The target is a DUF4288 domain-containing protein from Bacillaceae: MENIYSVKLLFEHISSPESMPNKTFEETINIVRAAKIEDVDGLVKEHFKDVTYTNAFGEITTIKLVMILDIFELVDSLEKSLEFVEVYSHHIILDDEVFIEKGY

The starting antibody Fv, numbered sequentially along each chain: VH: QVQLQESGGGLVNLGGSMTLSCVASGFTFNDHAMSWVRQTPEKTLELVAAINGDGAKTYYPDTLKGRVTISRDNAKKTLYLQMSSLNFEDTALYYCARSGGPYLIPDYWGQGTTVTVSS VL: DIELTQSPPSLPVSLGDQVSISCRSSQSLLASKGLILLHWYLQKPGQSPKLVIYKLSLRASGVPDRFSGSGSGTDFTLKISRVAAEDLGLYFCSQAIHYSWTFGSGTKLEIK

Co-folded model of the target and the binder:
Amino acid sequence: MENIYSVKLLFEHISSPESMPNKTFEETINIVRAAKIEDVDGLVKEHFKDVTYTNAFGEITTIKLVMILDIFELVDSLEKSLEFVEVYSHHIILDDEVFIEKGY
Amino acid sequence: QVQLQESGGGLVNLGGSMTLSCVASGFTFNDHAMSWVRQTPEKTLELVAAINGDGAKTYYPDTLKGRVTISRDNAKKTLYLQMSSLNFEDTALYYCARSGGPYLIPDYWGQGTTVTVSS
Amino acid sequence: DIELTQSPPSLPVSLGDQVSISCRSSQSLLASKGLILLHWYLQKPGQSPKLVIYKLSLRASGVPDRFSGSGSGTDFTLKISRVAAEDLGLYFCSQAIHYSWTFGSGTKLEIK
């Protein structure tokens, strides 16, 4: 029996031959089937090996998985509908400061 | 909010030269590749030129190399296109576009400025 | 250069129809397993192009779920399950890899 997990992943985009002054990151959310949560890390790392391609500028771009930011087990069924299915949840508790989380 | 405003279009004589400008606001200009894309009267889209965030790399299609130059002034948040030896096939609506990430996906386009080449 | 050829060039429809638009590339756009760098734009009459689908199948912000993208490394499909009036216009596929930055030949979606 397998469970369904939502994983928030952080990738770094590294361009060669130029080292950009600012690092470029991509955040994604992926659905992963696994028997237990302890298997998710290995499945994600095996699936998201380093990727290299040449873009339109001729830059060699490498996409590296840097970090698994969060893992969330889905409790809703995906068999009936994908509309409004909760795939990620994270609680933010504001203490002494108000901060604005940047969107997208 | 992201805004891109093109200018510099108009009528130009066959064989002439022109410079288009695009002023950007609402995003970190230096972090984005920028491009000029033109739409012909037949509605075909063609990438004219592109430039990466720091200006170190440029892209030109082979058919335009040698008569098109893209540049950027990151302090002024302005993108430029210089074209020379204009011919009738350069008649088009010229869009300024921002690429929204490292995959070079134009995700914001201006309204465009029209260039008409006449004899 | 990587050519992107769309079919059909014009697609007359009735509102509520399900439609498919094809794009074929002259070279593979597969960067790795699970990463295909093909994108779709809609240009409504009198407007600039707007991103609809990126990286093969991801919907851009604000794009309804009746839009879906799929394909292999060279053959791609944009599907609209229930065409609405706001979906009418000119569709382009696009790519920017392998020293190439090109747009598809275009498909006009219009009322019969």

All structures and binding outcomes here are computed, not measured.

## Variant 1

Is heavy-chain p.Asp31Gly with p.Leu104Lys predicted to enhance affinity, reduce it, or be neutral?

Result: Reduce it sharply. In the baseline, our starting design, Asp31 in CDR-H1 hydrogen-bonds to target Asn22, and Leu104 in CDR-H3 rests against target Asn55 and Phe57. The variant yields no reliable complex, and we cannot separate the two effects.

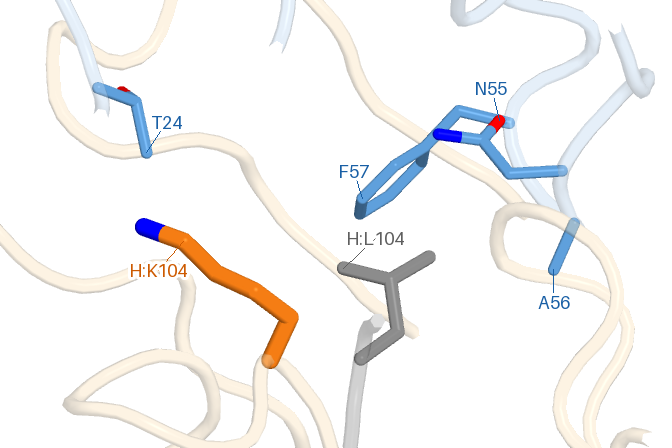
Heavy-chain p.Leu104Lys overlaid on the baseline pose, with the old side chain gray, the new one orange and target Thr24, Asn55, Ala56 and Phe57 blue. Throughout, dashed lines are the polar contacts of just the one model drawn; a bond that most other predictions lack is treated as absent in the text.

## Variant 2

Up, down or flat: where does heavy-chain p.Leu104Lys alone take predicted binding?

Result: Flat. Lysine loses target Asn55 but keeps Phe57, plausibly through its hydrocarbon stem, and nearby residues reach target Lys102 and Tyr104. The previous drop therefore seems to require p.Asp31Gly, alone or in combination. The baseline stays.

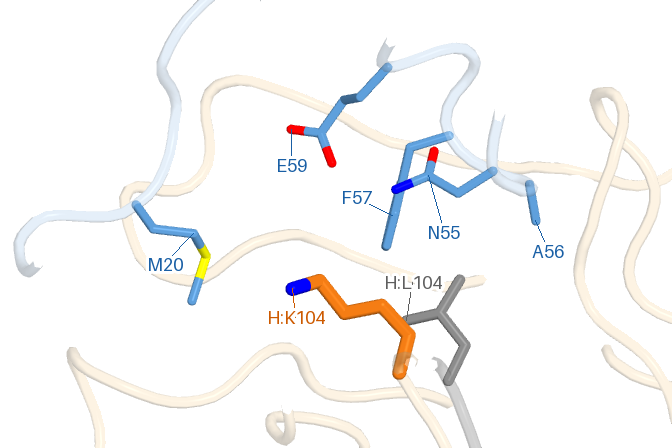
Heavy-chain p.Leu104Lys with target Asn55, Ala56 and Phe57.

## Variant 3

Do heavy-chain p.Leu104Val and light-chain p.Ala96Ser make the modelled binder less effective?

Result: Yes, far less. Ala96 in CDR-L3 normally bonds backbone to backbone with target Ala56, beside Leu104's contacts. Shorter, branched valine or polar serine might disturb this patch, but no trustworthy pose emerges to tell us. We keep neither.

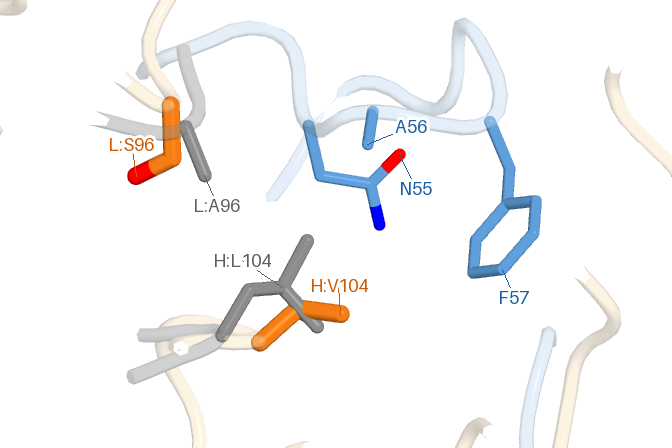
Heavy-chain p.Leu104Val and light-chain p.Ala96Ser with target Asn55, Ala56 and Phe57.

## Variant 4

Would light-chain p.Ser100Leu be expected to bind any differently from the baseline?

Result: Yes, more weakly. Ser100 only grazes target Ala56, yet leucine leaves the pose uncertain. Contacts do not explain this; perhaps the bulk distorts CDR-L3. Serine stays.

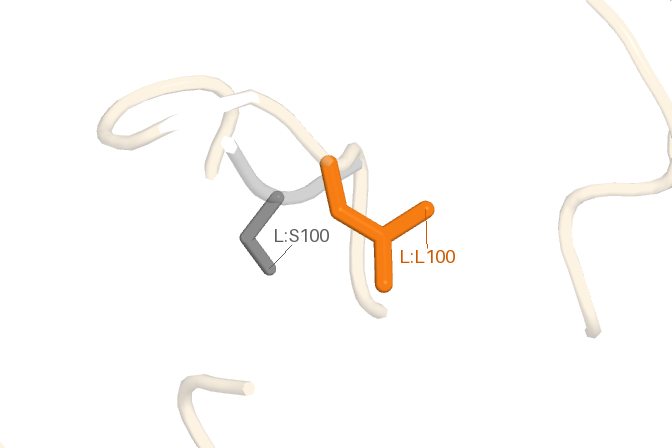
Light-chain p.Ser100Leu, with no target residue near enough to draw.

## Variant 5

Is light-chain p.Ala96Leu predicted to bind more weakly or more strongly?

Result: Probably neither. The hydrogen bond to target Ala56 survives, as a backbone bond can. Light-chain Tyr99 trades target Thr54 for Phe57, light-chain Trp101 loses Phe57, and heavy-chain Asn52 loses target Glu59. Alanine stays.

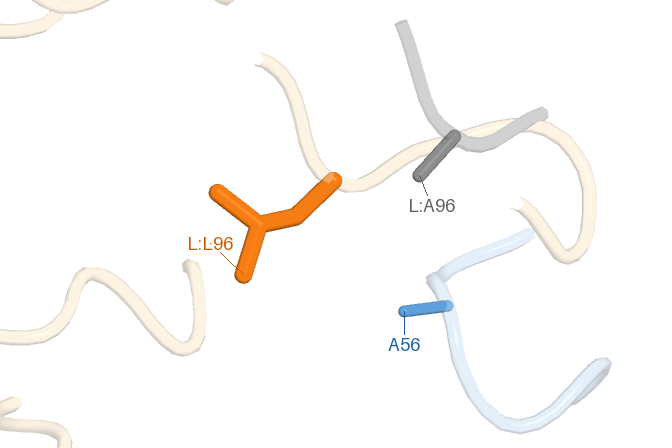
Light-chain p.Ala96Leu with target Ala56.

## Variant 6

How would you classify the predicted affinity effect of heavy-chain p.Leu104Met with light-chain p.Ser100Phe?

Result: Strongly affinity-reducing. No dependable pose remains to compare with the old contacts at target Asn55, Ala56 and Phe57. Bulk at light-chain 100 is again a suspect, although methionine is untested alone. We discard both.

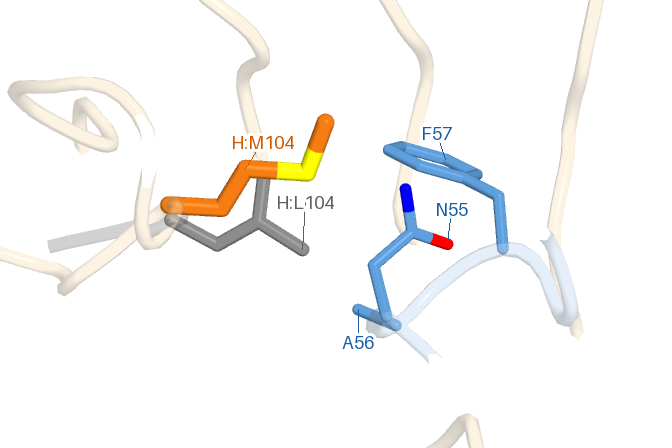
Heavy-chain p.Leu104Met with target Asn55, Ala56 and Phe57.

## Variant 7

Does predicted binding go up, down or stay flat with heavy-chain p.Thr58Leu and light-chain p.Ser32Glu?

Result: Flat. Position 58 in CDR-H2 skims target Phe57 either way. In CDR-L1, Glu32 exchanges packing on target Val51 for a hydrogen bond to the target Thr52 backbone, while neighbours take over Val51 and rearrange around target Tyr53. The baseline stands.

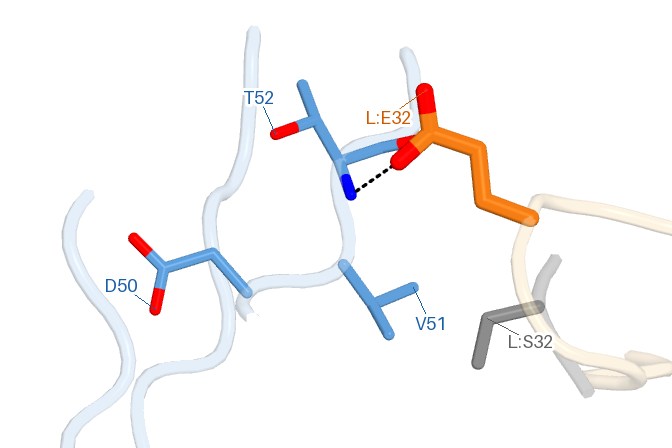
Light-chain p.Ser32Glu with target Asp50, Val51 and Thr52.

## Variant 8

Does heavy-chain p.Asp54Ser render the binder less effective in the prediction?

Result: No, more effective. Asp54 in CDR-H2 has no stable contact, and serine just brushes target Ser19. So slight a contact explains little; removing a negative charge near target Glu18 may matter more. This becomes the baseline.

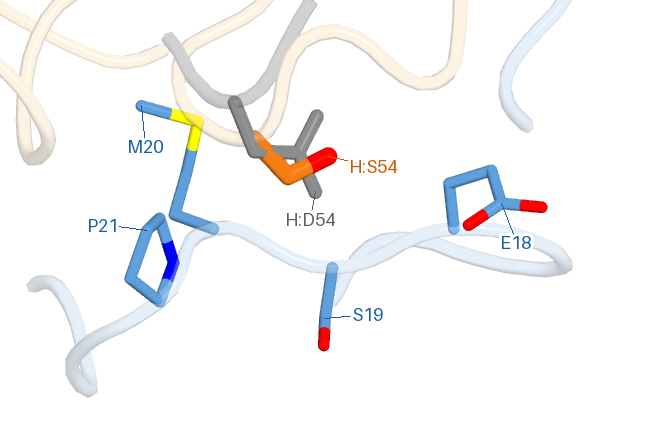
Heavy-chain p.Asp54Ser with target Glu18, Ser19, Met20 and Pro21.

## Variant 9

Would heavy-chain p.Gly53Pro with p.Ala56Ser change modelled binding?

Result: Essentially no. Within CDR-H2, position 53 loses its faint touch on target Met20, while position 56 gains one on target Glu18. Neither is carried forward.

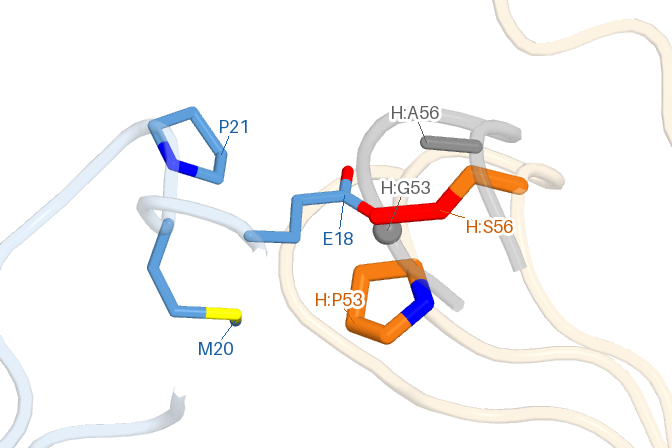
Heavy-chain p.Gly53Pro and p.Ala56Ser with target Glu18, Met20 and Pro21.

## Variant 10

Should we expect weaker or stronger binding from heavy-chain p.Asn52Thr with light-chain p.Ala31Ile?

Result: Stronger, most likely. Thr52 gives up the hydrogen bond to target Glu59, keeps Phe57 and adds Ser19. Ile31 offers target Tyr53 more nonpolar surface than alanine does, and light-chain Lys33 now meets target His47. Either substitution could be responsible, and both join the baseline.

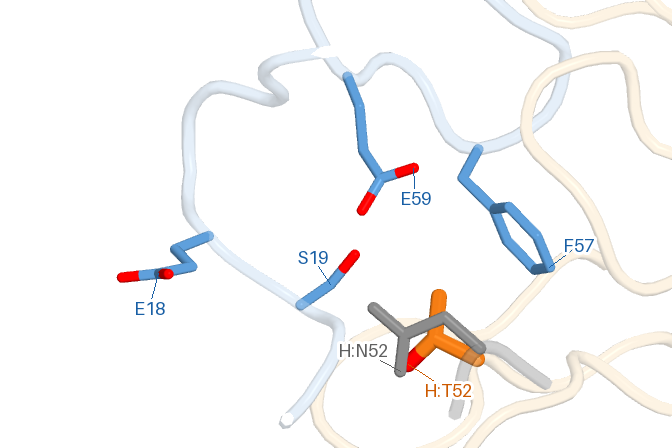
Heavy-chain p.Asn52Thr with target Glu18, Ser19, Phe57 and Glu59.

## Variant 11

Is heavy-chain p.Thr52Ser with light-chain p.Tyr99Lys computed to be affinity-enhancing, affinity-reducing or neutral?

Result: Neutral. Serine retains threonine's contacts with target Ser19 and Phe57. Lys99 loses target Thr54 but preserves Gly58 packing and the backbone bond to Asn55, so the aromatic ring appears dispensable. The baseline is unchanged.

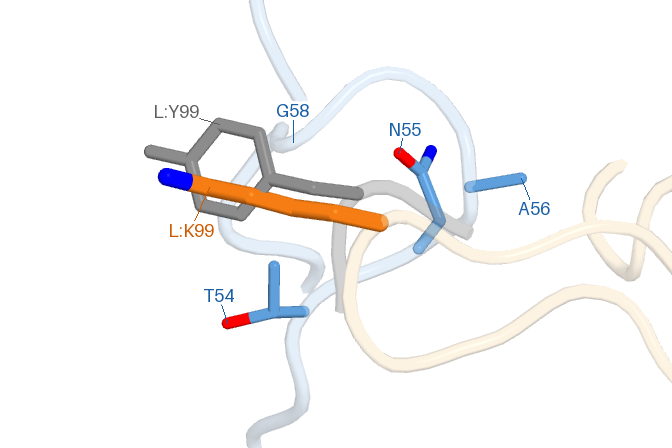
Light-chain p.Tyr99Lys with target Thr54, Asn55, Ala56 and Gly58.

## Variant 12

Up, down or flat for predicted binding with heavy-chain p.Asp31Tyr and light-chain p.Tyr99Glu?

Result: Flat. Tyr31 replaces the hydrogen bond to target Asn22 with packing on Asn22 and Ile93, bonds to target Asp95, and removes a like charge near target Glu101. However, heavy-chain Ser54 loses a bond to target Ser19. Glu99 keeps the same contacts as lysine despite its opposite charge. We adopt neither.

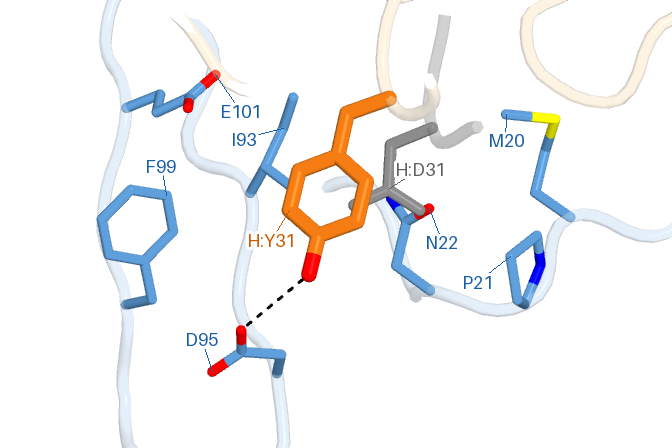
Heavy-chain p.Asp31Tyr with target Asn22, Ile93, Asp95 and Glu101.

## Variant 13

Is the binder predicted to be less effective with heavy-chain p.Ile105Tyr and light-chain p.Lys55Asn?

Result: Yes, much less. Short, neutral asparagine loses the salt bridge from CDR-L2 to target Glu26. Tyr105 loses isoleucine's marginal contact with target Tyr104, and heavy-chain Thr28 stops bonding to target Glu101. The salt bridge is a plausible cause, though not an isolated one. Both substitutions are dropped.

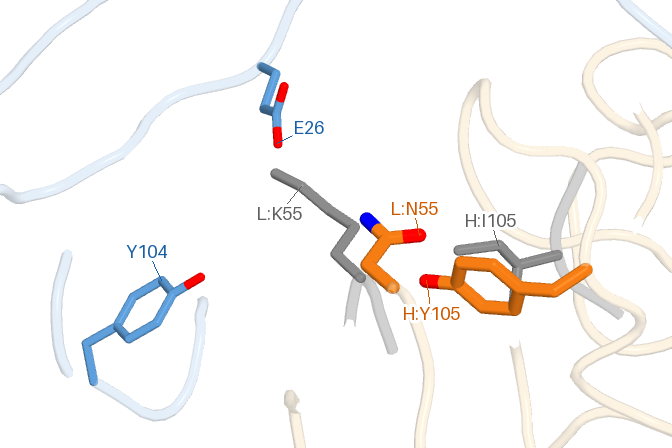
Light-chain p.Lys55Asn and heavy-chain p.Ile105Tyr with target Glu26 and Tyr104.

## Variant 14

Would heavy-chain p.Tyr59Ile alter computed binding?

Result: Not appreciably. Isoleucine covers target Ala56 and Phe57 as tyrosine does, suggesting that nonpolar surface suffices in this part of CDR-H2. Elsewhere, a bond to target Glu101 and the target His47 contact lapse. Tyrosine stays.

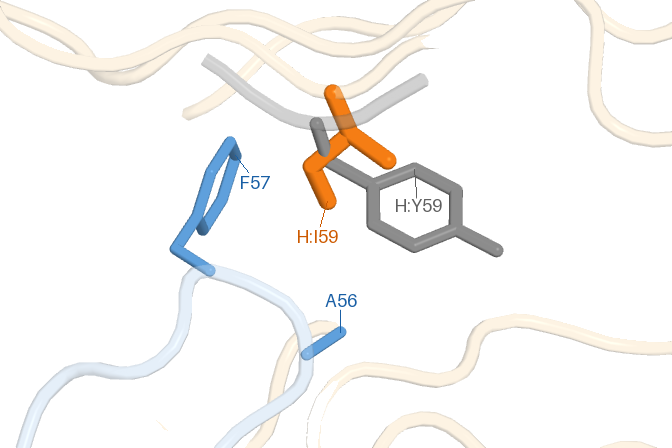
Heavy-chain p.Tyr59Ile with target Ala56 and Phe57.

## Variant 15

Weaker or stronger: what is the prediction for heavy-chain p.Gly53Pro with light-chain p.Arg59Leu?

Result: Stronger, most likely. Where glycine only skirts target Ser19 and Met20, proline packs against Met20. Heavy-chain Ser54 and Ala56 engage target Glu18, although heavy-chain Lys57 leaves target Phe57. Position 59 in CDR-L2 makes no lasting contact either way.

Proline may steady CDR-H2, but it brings no gain in variant 9, where its neighbours differ, and leucine's contribution is unknown. Both enter the baseline.

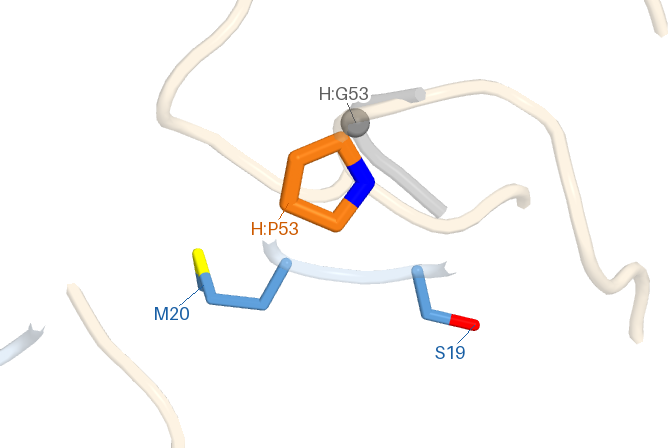
Heavy-chain p.Gly53Pro with target Ser19 and Met20.

## Variant 16

Does light-chain p.Lys33Glu enhance predicted affinity, reduce it, or leave it alone?

Result: It leaves it alone. Both side chains lie against target His47, so this CDR-L1 contact seems indifferent to the sign of the charge. Lysine stays.

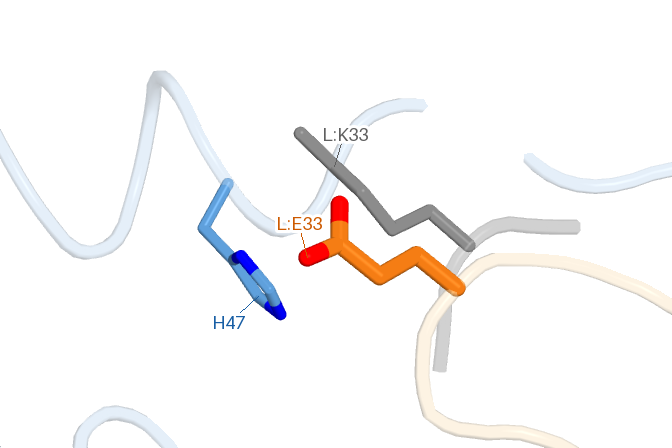
Light-chain p.Lys33Glu with target His47.

## Variant 17

With heavy-chain p.Pro53Phe and light-chain p.Ile97Gly, is modelled binding up, down or flat?

Result: Down. Phe53 extends from target Met20 to Glu18 and Pro21, but heavy-chain Ser54 loses bonds to the target's backbone, despite gaining one to the Glu18 side chain. Gly97 bonds to the target Ala56 backbone but surrenders Tyr53 packing to light-chain His98. Either loop may fit less well, and we keep the baseline.

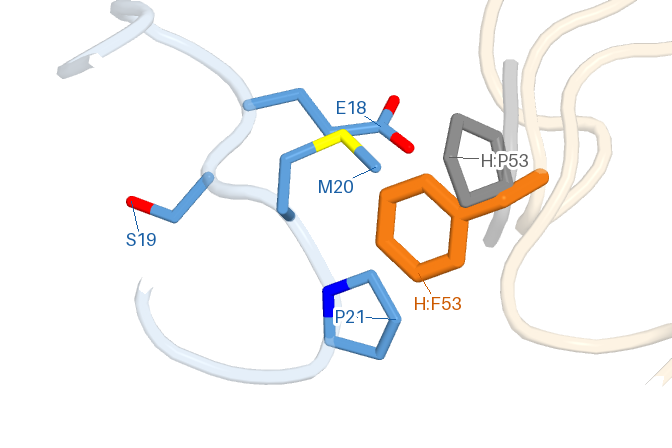
Heavy-chain p.Pro53Phe with target Glu18, Ser19, Met20 and Pro21.

## Variant 18

Do heavy-chain p.Asp107Glu and light-chain p.Tyr99Arg make for a less effective binder in the model?

Result: No, an equally effective one. Glu107 in CDR-H3 preserves aspartate's packing and hydrogen bond with target Tyr104. Arg99 loses target Thr54 but holds Asn55 and Gly58. Elsewhere, the heavy chain gains a contact with target Met20 and loses target Ile63. Neither substitution is retained.

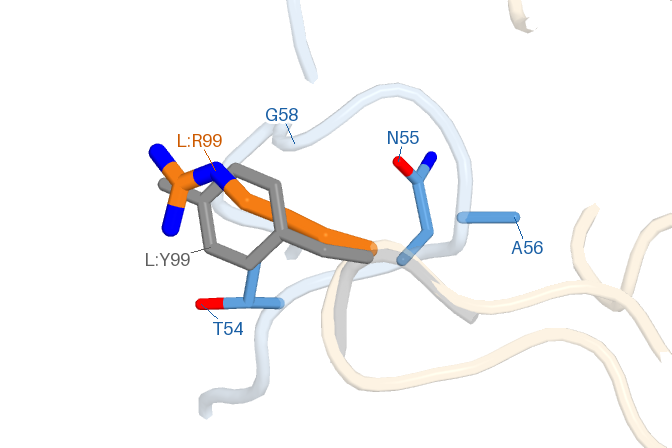
Light-chain p.Tyr99Arg with target Thr54, Asn55, Ala56 and Gly58.

## What the target wants

The best design is variant 15, carrying heavy-chain p.Asn52Thr, p.Gly53Pro and p.Asp54Ser with light-chain p.Ala31Ile and p.Arg59Leu. Its interface is confidently modelled, and its predicted binding is far better than the start's.

Its sequence is: VH: QVQLQESGGGLVNLGGSMTLSCVASGFTFNDHAMSWVRQTPEKTLELVAAITPSGAKTYYPDTLKGRVTISRDNAKKTLYLQMSSLNFEDTALYYCARSGGPYLIPDYWGQGTTVTVSS VL: DIELTQSPPSLPVSLGDQVSISCRSSQSLLISKGLILLHWYLQKPGQSPKLVIYKLSLLASGVPDRFSGSGSGTDFTLKISRVAAEDLGLYFCSQAIHYSWTFGSGTKLEIK

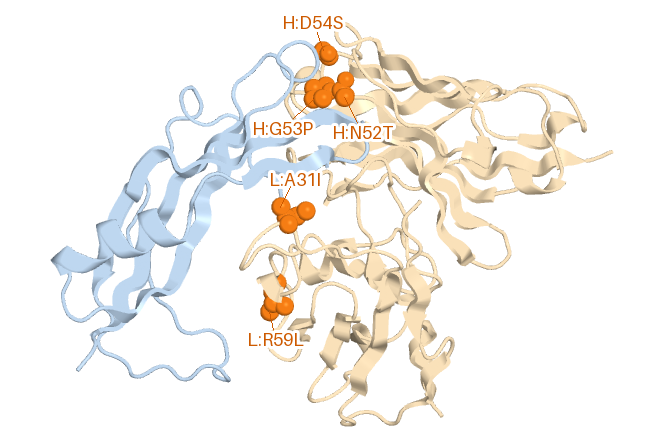
The final complex, with the target pale blue, the binder pale orange and side chains that differ from the start as orange spheres.

The predictions favor nonpolar surface around target Phe57, supplied by heavy-chain Ala33, Ala50, Tyr59 and Leu104 and light-chain Trp101, and around target Tyr53, supplied by light-chain Ile31, Leu37 and Ile97. Light-chain 96, 98 and 99 grip target Thr54 to Ala56 through the backbone, which may explain why 99 accepts either charge.

Facing target Glu18 to Met20, they favor compact, uncharged residues at heavy-chain 52 to 54, with the clearest evidence for serine over aspartate at 54. The favored design also pairs target Glu26 with light-chain Lys55 and heavy-chain Tyr103, target Glu101 with heavy-chain Thr28 and His32, and target Tyr104 with an acid at heavy-chain 107.

The predictions argue against bulk at light-chain 100. Less certainly, since these changes come only in pairs, they disfavor glycine at heavy-chain 31 or light-chain 97, valine at heavy-chain 104 with serine at light-chain 96, large rings at heavy-chain 53 or 105, and losing the positive charge opposite target Glu26.